The binder, a nanobody, covered a patch where a helix, a loop and an exposed strand edge met, mixing hydrophobic side chains with accessible backbone. This surface belonged to a (+)-neomenthol dehydrogenase-like protein from commelinids.

Here is the target: MEGAIHTATSKMTALVTGANKGIGLEICRQLLSKGVMVILTARDEQRGLAAVANLQASGAFDSDVLFHQLDVADSVSVASLADFIRDQFGKLDVLVNNAGVSGLPLRPEILSSFKQVVSQNFVL

And here is the starting nanobody: QLQLVESGGGLVQAGGSMRLSCAASRNIEYYAFGWHRQAPGKQRELVAKIVLDITYYADSVKGRFTISRDNTKNTVYLQMNSLKVEDTAVYYCAARDLRSPNTYWGQGTQVTVSS

The predicted pose of the binder on its target:
């Protein structure tokens, strides 16, 4: 069966909001361990970059994680990220709204922006 | 669009030291850098990397190699001390944009350690 070269298919891409520490950071680590491409987001750029560096210090994940700034309460920030995902990946397979668990829920108009690029609706 | 040029390789006796440089064509502040090496007949392996001020070293070089960067010169360095014959390889600089899926590679520099 020539399907053995399905390794040419795109890696799954996940976005994790509020991911620079705590549960969000651990979610990123678990997704990376399963071969998922992770967009780690946080409001604070330096803390977000430090979180990516922390994940990369573990060794094997450095090519599968990148940082993008995101303020889930700011529709311009959300739209900018949605455009970035569309341009770079064409799709988003998983959305983990960890910021909502921390008390920053996505408003409907903001969630709608992400849904324009989501191919599978895995939302926490 | 980011170009990387390695320099500083060559022939060195075992126990000696050598410093590699990786010059980038633009500002490096938001890039992670890695030095990889490939010995004849072996797979390319990560030797050291630097992200912001956080460093990582392969066990085989820990304590002997030091990665550093100078953002004002857009340059990353690999200081290699106590060199061994098994350090002989082509050394590659890689840069990864922390904000995009882009990875850039230099063309490599040969390091040969003679006994």
């Amino acid at each position: 069966m020539e399907g053995a070269i399905h390794t040419a298919t795109s890696k799954m891409t996940a976005l994790v909001t509020g991911a620079n520490k705590g549960i969000g950071l651990e979610i990123c680590r678990q997704l990376l361990s399963k071969g998922v491409m992770v967009i780690l987001t946080a409001r604070d750029e330096q803390r977000g970059l430090a979180a990516v560096a922390n994940l990369q210090a573990s060794g094997a994940f450095d090519s599968d994680v990148l940082f993008h700034q995101l303020d889930v309460a700011d529709s311009v920030s959300v739209a900018s990220l949605a455009d970035f995902i569309r341009d770079q990946f064409g799709k988003l397979d998983v959305l983990v709204n960890n910021a909502g668990v921390s008390g920053l829920p996505l408003r409907p108009e903001i969630l709608s922006s992400f849904k324009q690029v989501v191919s599978q609706n895995f939302v926490l | 669009q980011l170009q990387l040029v390695e320099s500083g390789g060559g022939l060195v006796q075992a126990g000696g030291s050598m410093r590699l440089s990786c010059a980038a064509s633009r500002n490096i502040e938001y890039y992670a850098f890695g030095w990889h090496r490939q010995a004849p007949g072996k797979q390319r392996e990560l030797v050291a990397k630097i992200v912001l001020d956080i460093t990582y070293y392969a066990d085989s070089v820990k304590g002997r190699f030091t990665i550093s960067r100078d953002n004002t010169k857009n340059t990353v360095y690999l200081q290699m001390n106590s060199l061994k014959v098994e350090d002989t390889a082509v050394y590659y600089c890689a840069a990864r944009d922390l904000r995009s899926p882009n990875t850039y590679w230099g063309q490599g520099t040969q390091v040969t350690v003679s006994s």

Both chains are numbered sequentially, without an antibody numbering scheme. Nothing was made or measured; every structure and outcome was computed.

At the start, the binder's CDR2 lay against the target helix at A53 and A57, while CDR3 reached the strand at F67.

## Mutant 1: P101I

Binder P101, in CDR3, rested on target F89. In silico, P101I left affinity about the same. Isoleucine kept that contact, suggesting that the proline ring was dispensable. The starting design remained the running best.

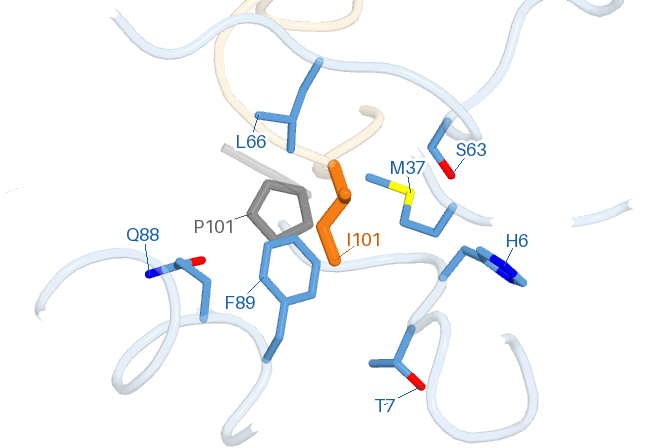
P101I near target L66 and F89, with the old side chain gray, the new one orange and target residues blue. Throughout, dashed lines are the polar contacts of just the one model drawn; the text goes by what most predictions agree on, which may be fewer bonds.

## Mutant 2: Y56L/S100P

Binder Y56 grazed target A57, and binder S100 grazed L66 and F84. Following Y56L/S100P, the target was predicted to be bound far worse than by the running best. No reliable pose emerged. Proline may have distorted CDR3, though either substitution could have been responsible.

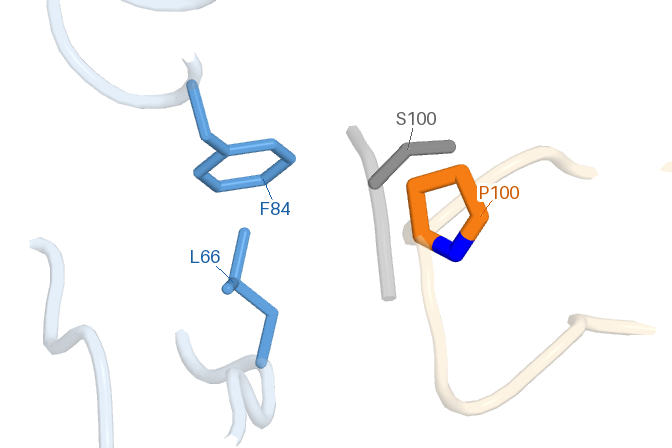
S100P with target L66 and F84.

## Mutant 3: R99Y/P101L

Binder R99 brushed target E45, L66, F67 and F84, while P101 sat on target F89. R99Y/P101L gave a predicted affinity loss. Tyrosine hydrogen-bonded to target E45 and lay against L49 and F67, and leucine met M37, D64 and L66. These plausible contacts did not explain the loss.

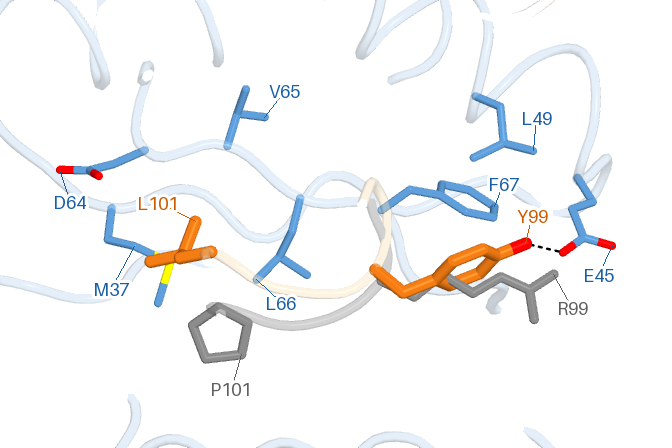
R99Y/P101L with target M37, E45, L49, L66 and F67.

## Mutant 4: R96K/S100G

In CDR3, R96 lay against target D62 and S63, bonding to the latter's backbone, and S100 skimmed target L66 and F84. In silico, R96K/S100G raised affinity, and this became the running best. Lysine settled against target F61 and D62, while glycine kept serine's faint contacts. A slimmer cation or a more flexible loop may have helped.

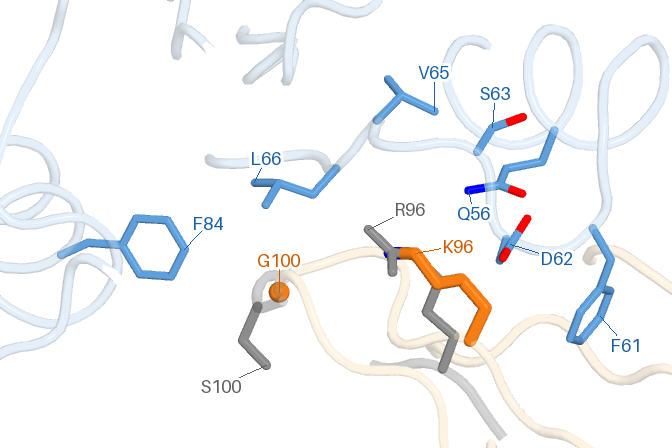
R96K/S100G with target F61, D62, L66 and F84.

## Mutant 5: K49L/L52Y

In CDR2, K49 hydrogen-bonded to the target backbone at Q56, A57 and G59, and L52 covered target L49 and A53. After K49L/L52Y, binding was expected to be far weaker. The nanobody adopted a different pose, with the new leucine on target A53 and N54 and tyrosine on Q46. Leucine's side chain cannot donate hydrogen bonds, so an anchor was probably lost, although tyrosine may have contributed.

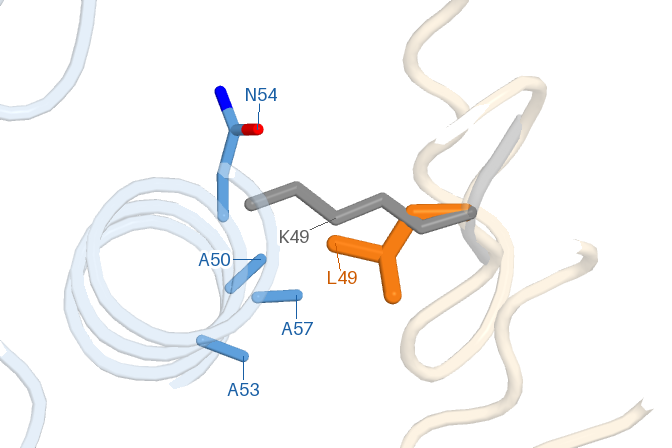
K49L near target A53 and N54, with the old binder laid onto the new pose.

## Mutant 6: Y56D

Binder Y56, in CDR2, had no lasting target contact in the running best. Y56D produced roughly equal predicted affinity. Aspartate only grazed target A57, suggesting a peripheral position, and was not kept.

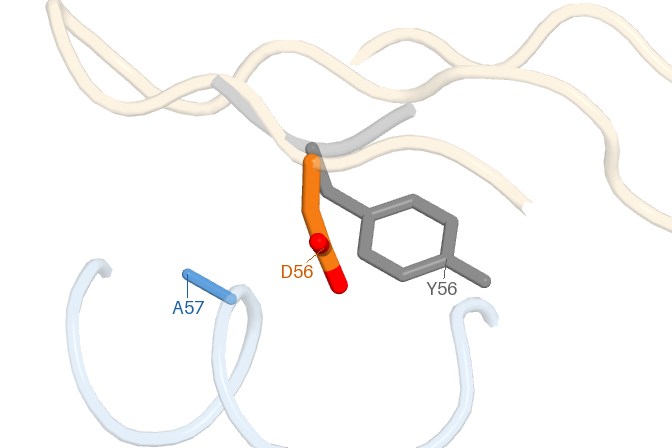
Y56D with target A57.

## Mutant 7: F33Y/L52N/P101F

Binder F33, in CDR1, brushed target F61; L52 covered target L49 and A53; and P101 met target F89. In silico, F33Y/L52N/P101F lowered affinity sharply. Tyrosine still brushed F61 and phenylalanine reached target M37, D64, L66 and F89, but asparagine scarcely reached A50 and A53. Losing hydrophobic cover on the helix was one possible cause.

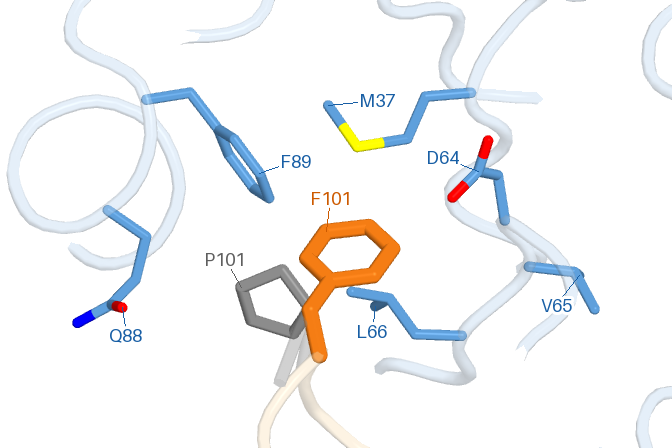
P101F with target M37, D64, L66 and F89.

## Mutant 8: I54R/A94Y/K96L

Binder I54 lay on target A53 and A57, A94 on target F61, and K96 on target F61 and D62. Following I54R/A94Y/K96L, modelled binding was worse than the running best's. The pose shifted: arginine met target A53 and N54, tyrosine hydrogen-bonded to D62, and leucine met D62 and S63. Binder K49 gained a salt bridge to target D62 but lost its backbone bonds to A57 and G59, and binder H36 left target F61. Tyrosine may have crowded the space F61 occupied.

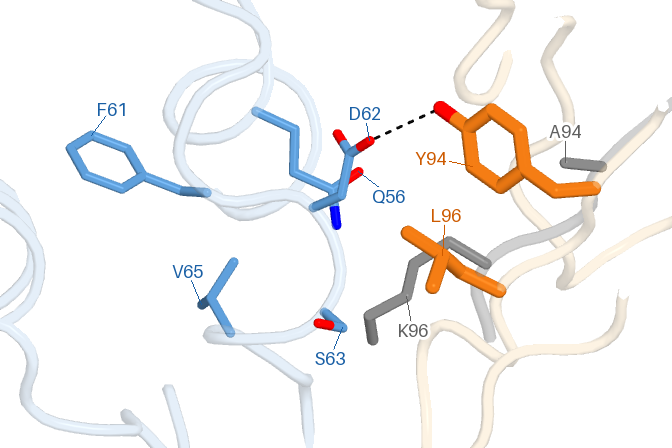
A94Y/K96L with target F61, D62 and S63.

## Mutant 9: F33Y/R99F

Binder F33 lightly touched target F61, and R99 skimmed target L49, L66, F67 and F84. F33Y/R99F brought a large predicted loss. With no dependable pose, contacts offered no explanation. Both F33Y and an aromatic residue at 99 had appeared in earlier losses, so either was suspect.

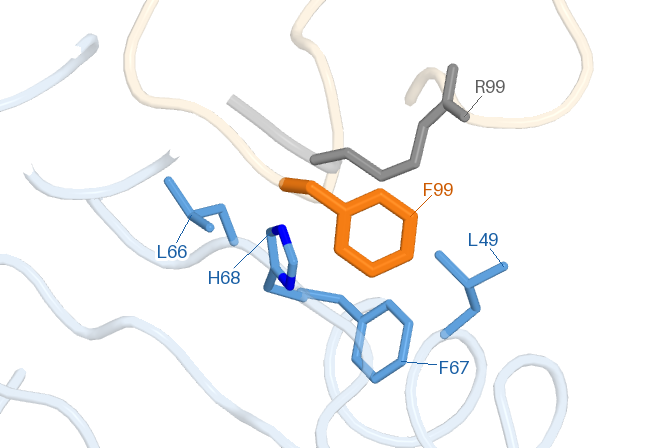
R99F near target L49, L66 and F67, with the mutant laid onto the earlier design's pose.

## Mutant 10: N102R

Binder N102, in CDR3, made no stable contact with the target. In silico, N102R left affinity essentially unchanged. Arginine found no steady partner either, probably facing solvent, and was set aside.

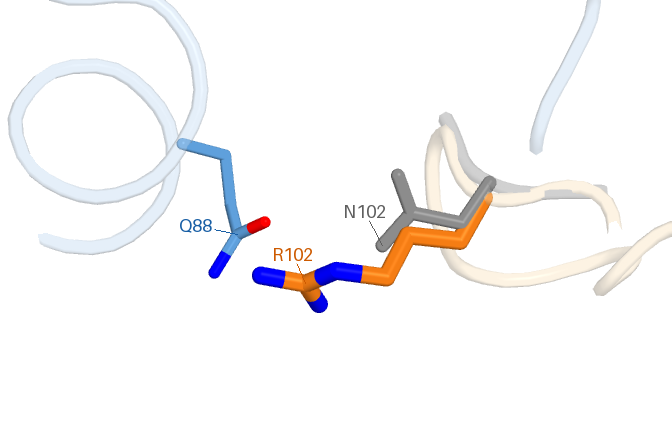
N102R with target Q88.

## Mutant 11: D97S

Binder D97, also in CDR3, likewise lacked a steady contact. With D97S, the target was predicted to be bound better, making this the running best. Serine only grazed target V65, but neighbouring binder L98 gained contact with target Q56. Removing a charge near the strand edge may have let the loop settle.

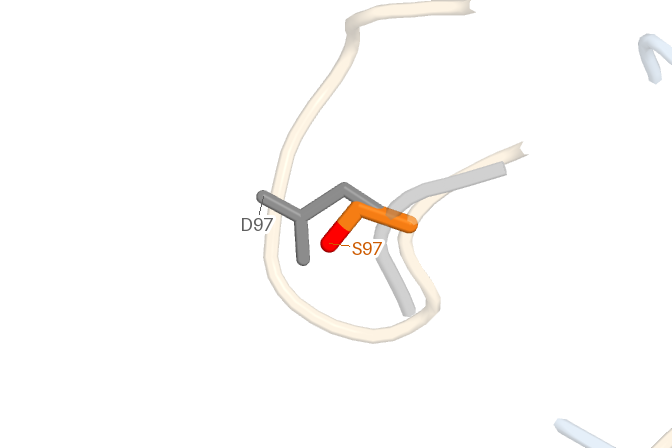
D97S, with no target residue close enough to be drawn.

## Mutant 12: P101L

Binder P101 still rested on target F89. P101L came out level in predicted affinity and was not kept. Leucine added target M37, D64, V65 and L66, and binder K96 gained bonds to the target backbone at S63 and V65, while binder L98 lost target Q56. The gains and losses may have cancelled.

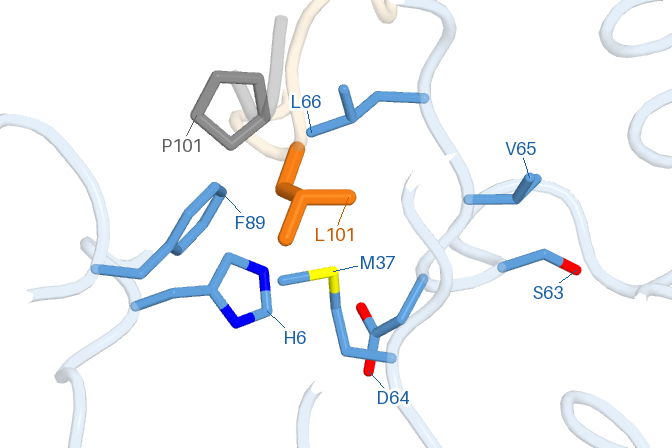
P101L with target M37, D64, V65, L66 and F89.

## Mutant 13: I54L/N102R

Binder I54 lay against target N54 and A57, while N102 had no regular partner. In silico, I54L/N102R made little difference to affinity, so the running best stood. Leucine kept the same contacts, arginine stayed free, and binder Y30 gained a hydrogen bond to target Q46. Either aliphatic isomer apparently suited the helix.

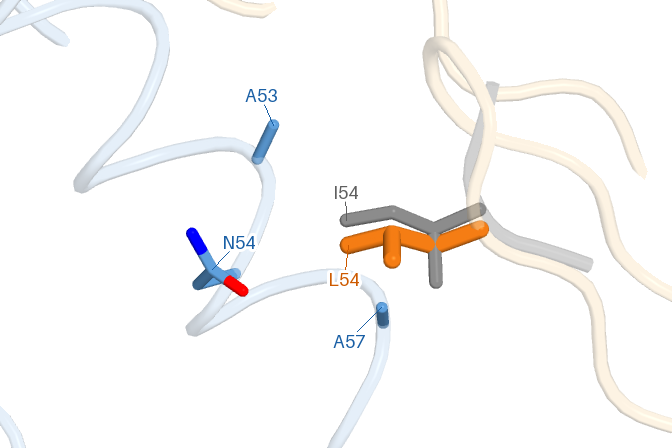
I54L with target A53, N54 and A57.

## Mutant 14: Y30N/F33V/G100S

Binder Y30, in CDR1, leaned on target L49, while F33 and G100 brushed target F61 and L66, respectively. Following Y30N/F33V/G100S, expected binding roughly matched the running best, which stayed. Asparagine only grazed L49, valine and serine made faint contacts, and binder A32 gained target Q56, perhaps offsetting the lost ring.

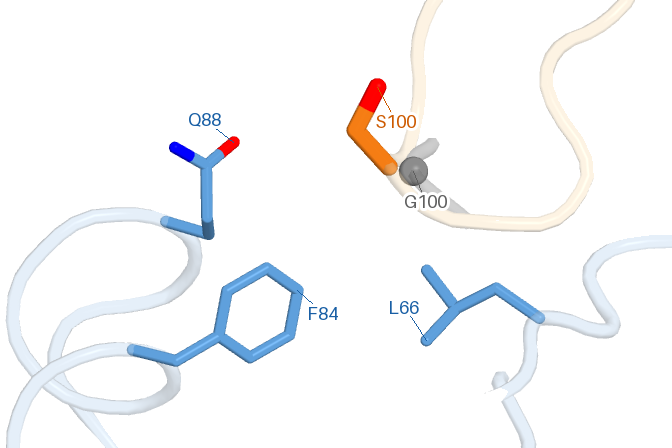
G100S with target L66, F84 and Q88.

## Mutant 15: A32L/F33V/T103I

Binder A32, F33 and T103 all just reached target F61, with T103 also grazing target D62. A32L/F33V/T103I gave a predicted gain and became the running best. Leucine pressed against target Q56 and F61, and isoleucine against D62, while valine stayed marginal. Binder K96 traded target F61 and D62 for a bond to V65's backbone, binder L98 gained target L49 and A53, and binder V51 lost target Q56. Fuller hydrophobic packing around the target loop probably helped, though no substitution was tested alone.

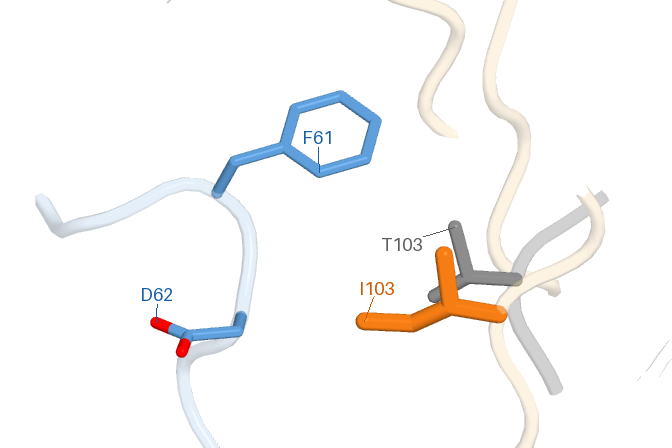
T103I with target F61 and D62.

## Mutant 16: V51Y/R99Y/P101G

Binder V51 sat on target A53 and A57, R99 formed a salt bridge with target E45 and lay on L49, and P101 covered target L66 and F89. In silico, V51Y/R99Y/P101G lowered affinity greatly. The binder could not be placed reliably. Crowding at the helix, a lost salt bridge or a slacker CDR3 could each have contributed.

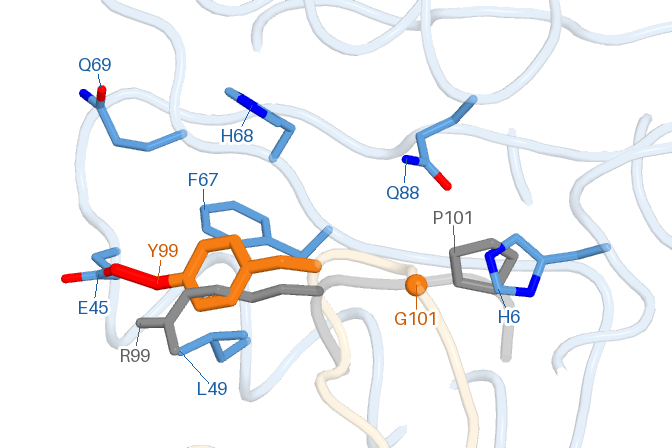
R99Y/P101G with target E45, L49 and F67.

## The resulting design

The overall best was mutant 15, carrying A32L/F33V/R96K/D97S/S100G/T103I. It was predicted to bind far better than the start, with a confidently modelled interface.

Its sequence was: QLQLVESGGGLVQAGGSMRLSCAASRNIEYYLVGWHRQAPGKQRELVAKIVLDITYYADSVKGRFTISRDNTKNTVYLQMNSLKVEDTAVYYCAAKSLRGPNIYWGQGTQVTVSS

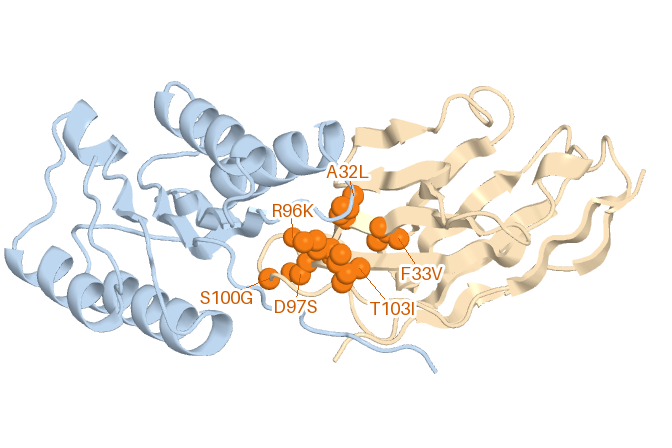
The whole final complex, with the target pale blue, the binder pale orange and side chains that differ from the start as orange spheres.

So what did this target want? Along its helix, the predictions favored aliphatic side chains at binder positions 51, 52 and 54, suited to the small alanines there. At its loop, they favored binder K49 donating hydrogen bonds to the backbone, with binder L32, H36 and a small A94 surrounding target F61, and binder I103 against target D62.

At the strand edge, the favored CDR3 paired L98's backbone with target F67, bonded K96 to the backbone of target V65, and set a positive R99 beside target E45. Serine was preferred to aspartate at binder position 97, while proline, isoleucine or leucine served at 101.

The predictions disfavored combinations that removed the binder's K49, made 52 polar, put aromatics at 51, 52, 94 or 99, or included F33Y or S100P, although none of these was isolated. Extra contacts alone did not guarantee better predicted binding.